The binder covered a largely hydrophobic face of NADPH--hemoprotein reductase from Schistosoma, where several strands lie beside an acidic stretch of helix and loop. The design was a 92-residue minibinder. All structures and binding changes described here are a computer model's predictions rather than observations.

Target sequence: MHVYFLVGKNGQMVLFFGCRHENEDFIYSDELKQACSTGLLEMFTAFSRDSPDGNKVYVQHKMLEMGNMVWKLLDECYAYIYVCGDAAGMVRDMQLCLIELVVQHSKLTREAATSYILNLRKQGRYRTDVWK

Starting binder sequence: SVRAEALKSVSQMRAVKAAADKRSAKKPKAARLSAKEVAKLKKKFEEAVKKIENGNDEEIRDALQQASISFLMRILLRNRAHLEARREERRQ

A model of the two together, with the target as the first chain:
Amino acid sequence: MHVYFLVGKNGQMVLFFGCRHENEDFIYSDELKQACSTGLLEMFTAFSRDSPDGNKVYVQHKMLEMGNMVWKLLDECYAYIYVCGDAAGMVRDMQLCLIELVVQHSKLTREAATSYILNLRKQGRYRTDVWK
Amino acid sequence: SVRAEALKSVSQMRAVKAAADKRSAKKPKAARLSAKEVAKLKKKFEEAVKKIENGNDEEIRDALQQASISFLMRILLRNRAHLEARREERRQ
Repeated sequence: MHVYFLVGKNGQMVLFFGCRHENEDFIYSDELKQACSTGLLEMFTAFSRDSPDGNKVYVQHKMLEMGNMVWKLLDECYAYIYVCGDAAGMVRDMQLCLIELVVQHSKLTREAATSYILNLRKQGRYRTDVWK
Repeated sequence: SVRAEALKSVSQMRAVKAAADKRSAKKPKAARLSAKEVAKLKKKFEEAVKKIENGNDEEIRDALQQASISFLMRILLRNRAHLEARREERRQ
């Protein structure tokens, strides 16, 4: 299970959820899809073993595709962000992708974008978990 | 109003959690994750709802943010427990 979620100060909830198979691994998929239809949250999914034709898509790729929205949540909506991956190396890679997103959508250098993300942790706005 | 919108979101979160709990009760092989952690998140959610009911607009926005975090964490912890239970079954 690989996750990013963001929660903005105006009640915006955004969830990036990744697992192997939707029907086996994402047990609340239907309830969360219904919540999306009512406007409670936005959800982006990546099921790495459900693609019929080859290319695996991971939550990092979905997040980068939605990079402008994610940056505005962080910068303009003072979002809290949560990151969870199934290994320490995965969480480190997911954090690097988050830093790259900031580089792409801000005017910050890579060094300043790194400091920005690390300062979110100092502010209590950024939490990571490793879950195996 | 800011309060009315926040309470609408809380009502929707409660409905989603209730539906999720009902479905979870039908899956007896789900592993038990720390009941203490889930209870702490539920307590944080309910404390935030009280602040939404009693706060000014800025306090309501902050409390809605905290309630939403607690809601998502509870959903994710239950899904994690399901995946842990499935791993344990495959080892046996």

The binder's third helix lay across the target's Phe5, Val7, Met13, Phe17 and Tyr82, and its first helix reached the target's Tyr28, Glu31 and Leu40. Each variant added two binder mutations to the running best, initially the starting design.

## Variant 1: positions 9 and 71

With tyrosine in place of both Ser9 and Phe71, affinity was estimated to be close to that of the starting design. Position 9, in the first helix, still only grazed the target. Tyr71, in the third, rested on the target's Met13 as phenylalanine had, so its hydroxyl apparently added little. Neither mutation was kept.

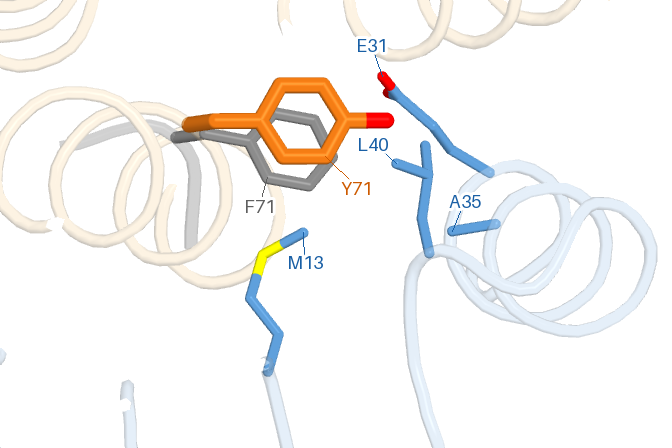
Tyrosine in place of Phe71 near the target's Met13, Ala35 and Leu40, with the old side chain gray, the new one orange and target residues blue. Only one of the repeated predictions is pictured each time, with dashes for its possible hydrogen bonds; some don't hold up in repeat predictions, and the text doesn't count them.

## Variant 2: positions 79 and 86

The predicted effect of tyrosine in place of Asn79 and lysine in place of Arg86, both in the third helix, was neutral. Tyr79 touched more of the target, including Tyr28, but lost a hydrogen bond to its Ile27 backbone. Lys86 gave up arginine's salt bridges to the target's Glu24 and Asp25. Gains and losses may have cancelled, and the starting design stayed.

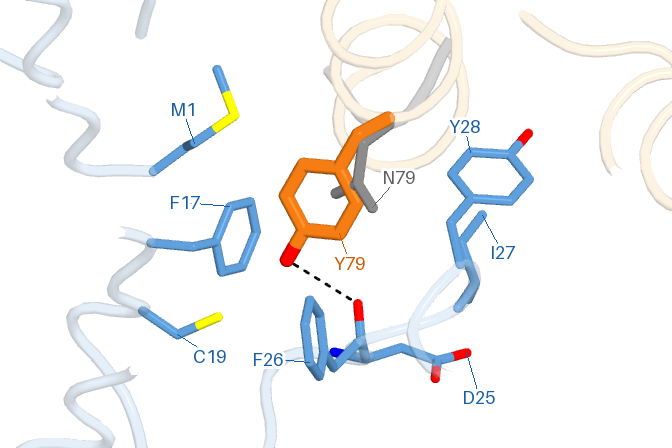
Tyrosine in place of Asn79, with the target's Phe17, Asp25, Ile27 and Tyr28.

## Variant 3: positions 20 and 72

With lysine in place of Ala20 and valine in place of Leu72, the binder was predicted to bind more loosely. Ala20 had sat against the target's Tyr28, whereas the long, charged lysine found no stable partner. Val72 kept the target's Phe5 but no longer reached its Met13. Either loss could have mattered, and both mutations were dropped.

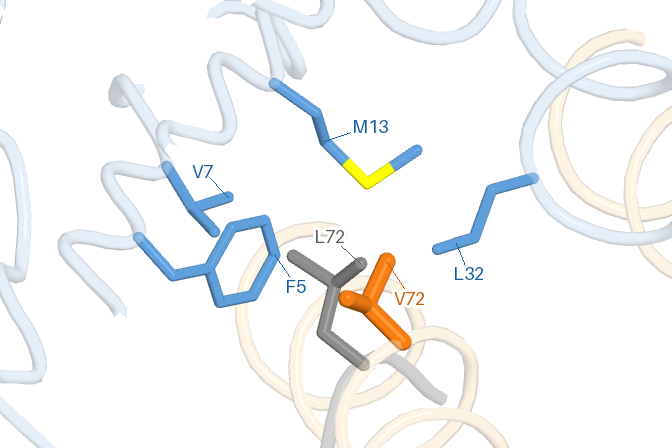
Valine in place of Leu72, with the target's Phe5, Val7 and Met13.

## Variant 4: positions 37 and 61

Proline in place of Glu37, with lysine in place of Arg61, improved predicted binding. Position 37, in the second helix, had no lasting target contact either way. Lys61, in the third, lay against the target's Lys9, which arginine had only brushed. The binder's Arg23, Ser24 and Ile75 all gained contact with the target's Tyr28, suggesting a subtle reseating that neither mutation could be credited with alone. This became the running best.

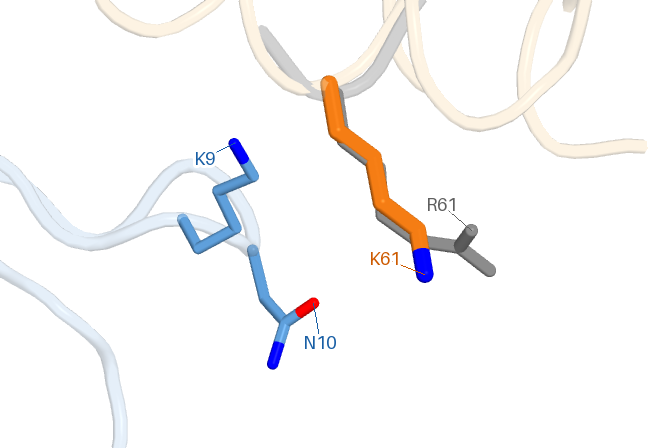
Lysine in place of Arg61, beside the target's Lys9 and Asn10.

## Variant 5: positions 33 and 79

The variant with lysine in place of Leu33 and glutamine in place of Asn79 had an estimated affinity close to that of the running best. Position 33, in the second helix, remained outside the interface. The longer amide of Gln79 preserved hydrogen bonds to the backbone of the target's Asp25 and Ile27 and also reached Phe26. The pair was not retained.

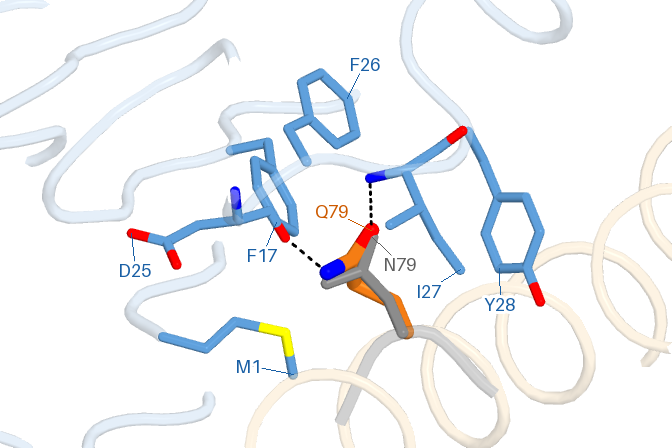
Glutamine in place of Asn79, with the target's Asp25, Phe26 and Ile27.

## Variant 6: positions 69 and 78

The computed effect of alanine in place of Ile69 and valine in place of Arg78, both in the third helix, was neutral. Ala69 retained the target's Tyr82 but lost Phe5, Val7 and Tyr80, while Val78 still met its Tyr28. The contacts did not explain why shedding so much hydrophobic packing was tolerated. The running best stood.

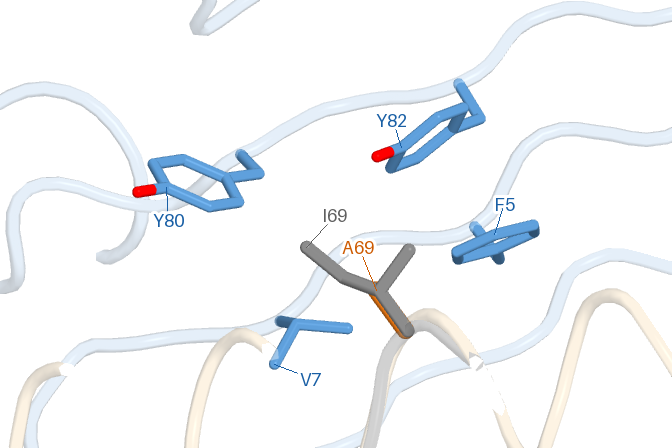
Alanine in place of Ile69, with the target's Phe5, Val7, Tyr80 and Tyr82.

## Variant 7: positions 17 and 41

With leucine in place of Lys17 and glutamate in place of Leu41, the binder was expected to bind more tightly. Neither position, in the first and second helices respectively, held a steady target contact before or after. The binder's Val16 gained packing on the target's Gln34, its Ser24 now bonded to the target's Tyr28 through backbone, and its Lys44 approached the target's like-charged Arg127. These mixed shifts offered no clear explanation, so the benefit was presumably indirect. Both mutations were carried forward.

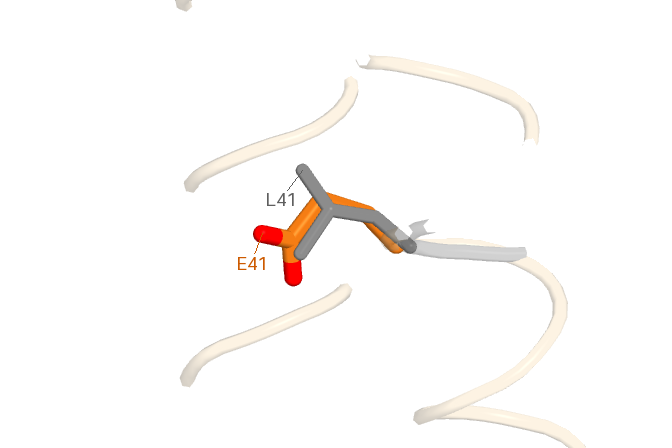
Glutamate in place of Leu41, with no target residue near enough to draw.

## Variant 8: positions 9 and 78

Alanine in place of Ser9, with leucine in place of Arg78, had no predicted effect on binding. Position 9 still skimmed the target's Leu40. Leu78 leaned on the target's Tyr28 as arginine had, suggesting that this contact needed no positive charge. Neither mutation was adopted.

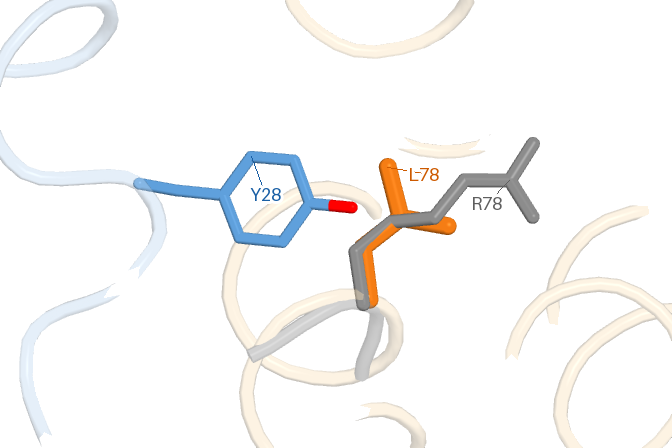
Leucine in place of Arg78, beside the target's Tyr28.

## Variant 9: positions 23 and 83

With proline in place of Arg23 and valine in place of Leu83, estimated affinity was lower than that of the running best. Arg23 had packed against the target's Ile27 and Tyr28 and formed salt bridges with Asp30 and Glu31. Proline did none of this, and it also tends to disrupt helices. Val83 kept leucine's contacts with the target's Asp25 and Ile27, making position 23 the likelier cause. The variant was discarded.

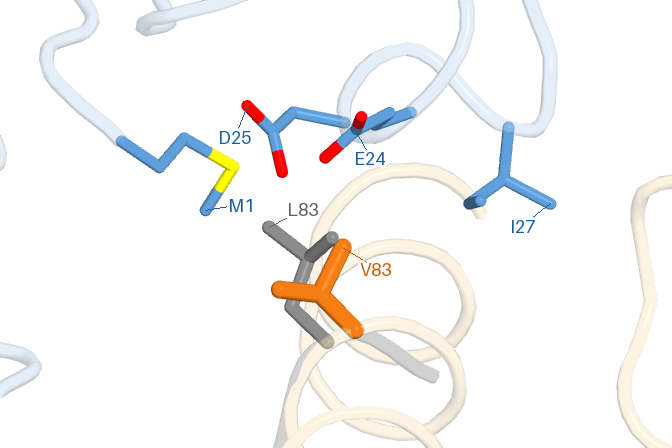
Valine in place of Leu83, with the target's Asp25 and Ile27.

## Variant 10: positions 33 and 79

The modelled effect of isoleucine in place of Leu33 and glutamine in place of Asn79 was neutral. Position 33 again stayed clear of the target. Gln79 kept asparagine's backbone hydrogen bonds and once more added the target's Phe26, so the two amides seemed interchangeable. The running best was unchanged.

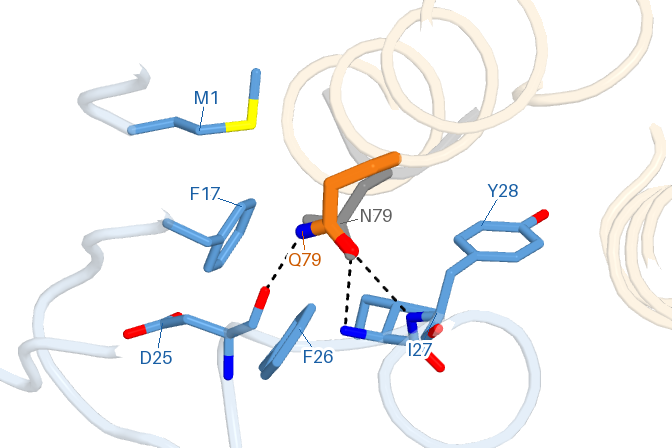
Glutamine in place of Asn79, among the target's Phe17, Phe26, Ile27 and Tyr28.

## Variant 11: positions 64 and 66

Given arginine in place of Leu64 and methionine in place of Gln66, the binder was expected to bind as before. Early in the third helix, Arg64 covered the target's Gly11 as leucine had. Met66 traded a hydrogen bond with the target's Tyr80 for packing against it, perhaps an even exchange. Both were set aside.

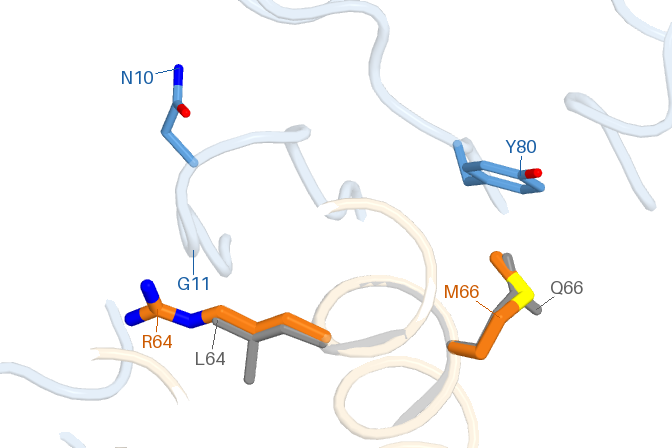
Arginine in place of Leu64 and methionine in place of Gln66, with the target's Gly11 and Tyr80.

## Variant 12: positions 61 and 86

Alanine in place of Lys61, with glutamate in place of Arg86, left predicted binding about the same. Ala61 scarcely reached the target's Lys9, casting doubt on lysine's part in the earlier gain. Glu86 lost a hydrogen bond to the target's Glu24 backbone and a salt bridge to Asp25. Exposure to water may have softened this charge reversal. Neither mutation was kept.

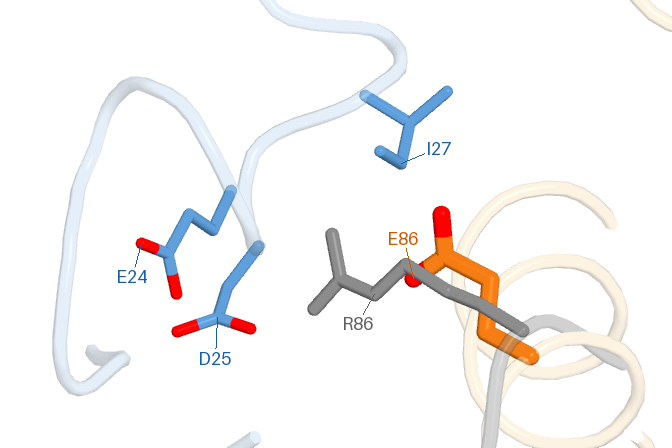
Glutamate in place of Arg86, near the target's Glu24 and Asp25.

## Variant 13: positions 66 and 78

With glutamate in place of Gln66 and glutamine in place of Arg78, estimated affinity stayed near that of the running best. Glu66 lost the hydrogen bond to the target's Tyr80, which thus appeared dispensable. Gln78 maintained contact with the target's Tyr28, like every side chain tried there. The pair was not carried forward.

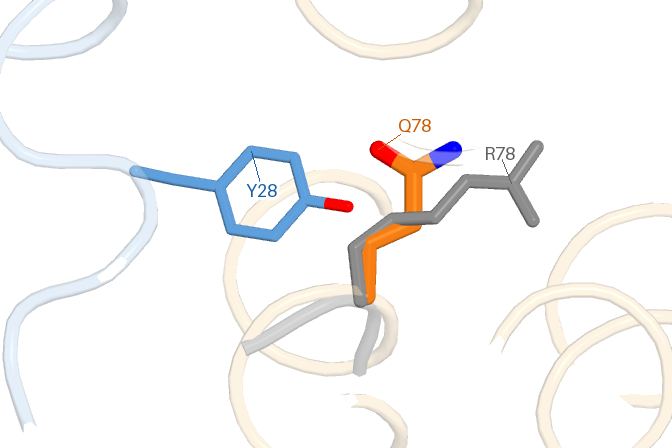
Glutamine in place of Arg78, against the target's Tyr28.

## Variant 14: positions 66 and 79

The predicted effect of lysine in place of Gln66 and methionine in place of Asn79 was neutral. Lys66 let go of the target's Tyr80. Met79 lacked asparagine's hydrogen bonds to the target backbone but packed among its Met1, Phe17, Phe26, Ile27 and Tyr28, suggesting that nonpolar contact could suffice here. The running best remained.

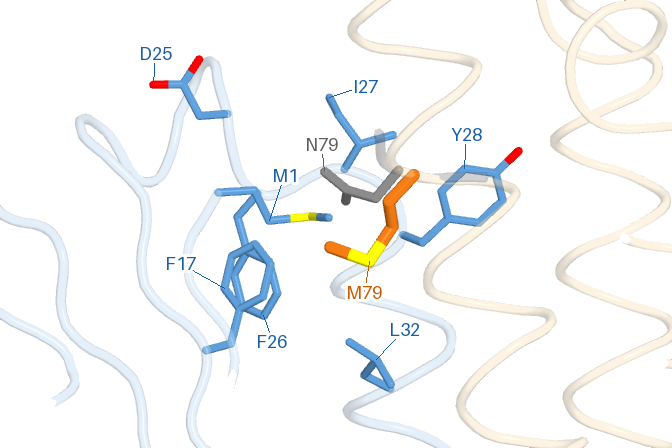
Methionine in place of Asn79, with the target's Met1, Phe17, Phe26, Ile27 and Tyr28.

## Variant 15: positions 12 and 72

With serine in place of Gln12 and glycine in place of Leu72, the binder was computed to bind much as before. Ser12, in the first helix, still met the target's Leu40. Gly72 lost the target's Met13 and nearly all contact with Phe5, a tolerance the contacts did not explain. This pointed to Lys20 rather than Val72 as the trouble in variant 3, although the background differed. Neither mutation was retained.

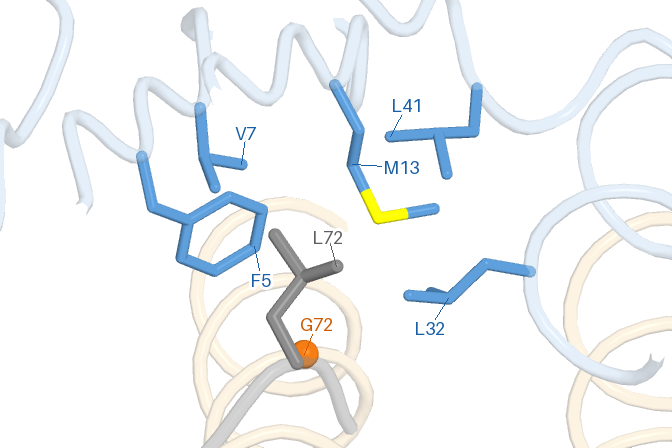
Glycine in place of Leu72, with the target's Phe5 and Met13.

## Variant 16: positions 61 and 87

Glutamine in place of both Lys61 and Arg87 made no appreciable difference to modelled binding. Gln61 swapped packing on the target's Lys9 for a hydrogen bond to Asn10. Gln87 lost arginine's hydrogen bond to the backbone of the target's Lys132. Both ends of the third helix seemed forgiving, and the running best stood.

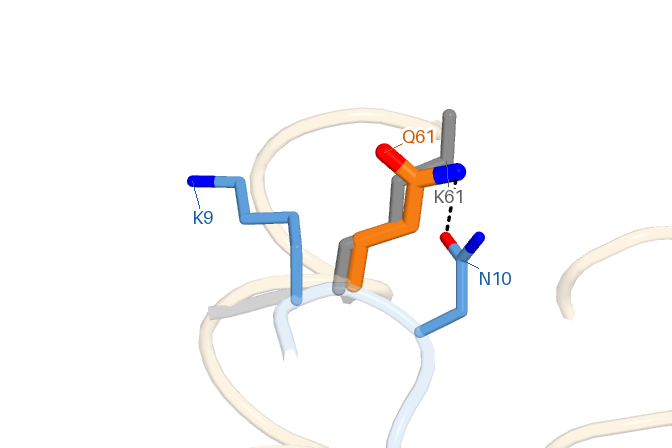
Glutamine in place of Lys61, beside the target's Lys9 and Asn10.

## Variant 17: positions 68 and 79

The variant with leucine in place of Ser68 and histidine in place of Asn79 had an estimated affinity similar to that of the running best. Leu68 added the target's Gly11 to its Val7 and Met13 contacts, but the binder's Leu64 lost Gly11, perhaps offsetting this. His79 reached the target's Phe26 and kept backbone hydrogen bonds to Asp25 and Ile27, though not Tyr28. Both were dropped.

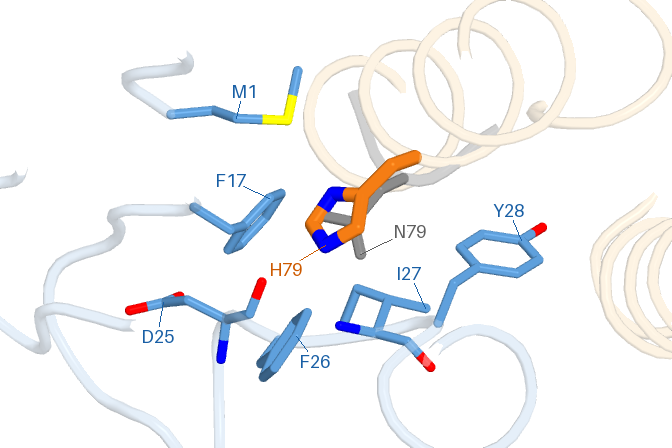
Histidine in place of Asn79, with the target's Asp25, Phe26, Ile27 and Tyr28.

## Variant 18: positions 26 and 51

The computed effect of glutamine in place of Lys26 and glutamate in place of Lys51 was neutral. These positions, in the first and second helices, had no persistent target contacts before or after, so their charges probably mattered little. The pair was not adopted.

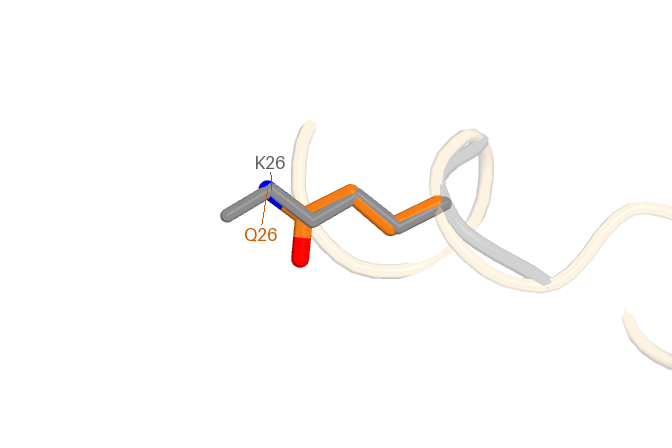
Glutamine in place of Lys26, with no target residue within drawing range.

## Variant 19: positions 77 and 79

With phenylalanine in place of Leu77 and valine in place of Asn79, the binder was expected to bind about as before. Phe77 lay on the target's Trp131 as leucine had. Val79 lost the backbone hydrogen bonds but still packed on the target's Met1, Phe17, Ile27 and Tyr28, again suggesting that packing was enough. Neither mutation was kept.

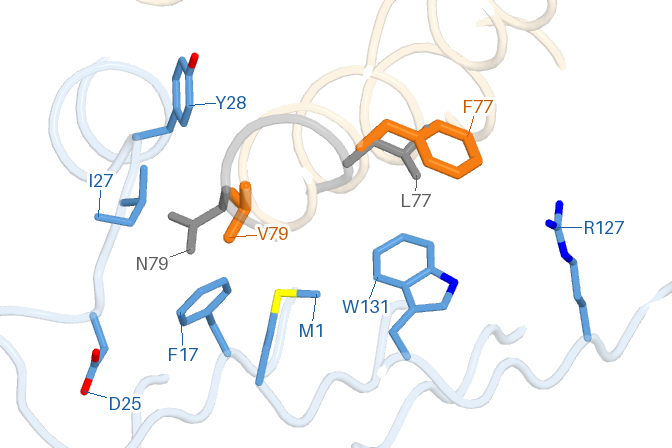
Phenylalanine in place of Leu77 and valine in place of Asn79, with the target's Phe17, Ile27, Tyr28 and Trp131.

## What the target wants from a binder

The overall best was variant 7, carrying Leu17, Pro37, Glu41 and Lys61. It was predicted to bind far better than the starting design, with a confidently modelled interface.

Final binder sequence: SVRAEALKSVSQMRAVLAAADKRSAKKPKAARLSAKPVAKEKKKFEEAVKKIENGNDEEIKDALQQASISFLMRILLRNRAHLEARREERRQ

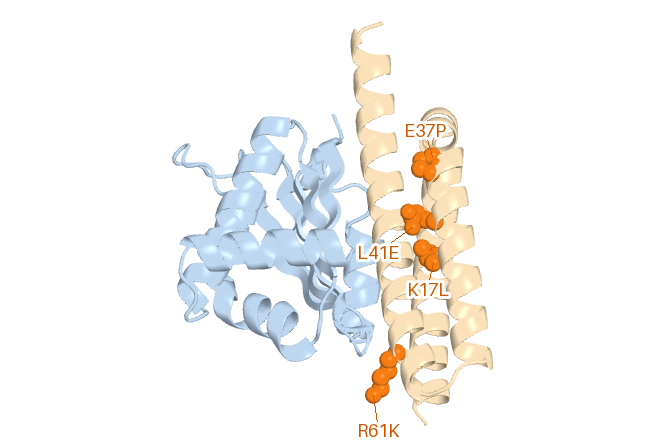
The final complex, with the target pale blue, the binder pale orange and side chains that differ from the start as orange spheres.

The predictions favored a mostly hydrophobic helix across the target's strands. The binder's Ile69, Phe71, Leu72, Met73, Leu76 and Leu77 covered the target's Phe5, Val7, Met13, Phe17, Tyr82 and Trp131, although positions 69 and 72 each tolerated a much smaller residue. Binder position 79 accepted amide, aromatic and aliphatic side chains, all of which packed on the target's Met1 and Phe17. Binder positions 61, 66, 78, 86 and 87 showed no clear preference.

The more sensitive region appeared to surround the target's Tyr28, where both improved variants made new contacts and both weakened variants lost some. There the predictions favored a small residue at binder position 20 and arginine at 23, facing the target's Asp30 and Glu31. They argued against lysine at 20 and proline at 23, though neither was tested alone. Three of the four retained mutations made no steady target contact, so the predictions also favored exploring positions outside the interface.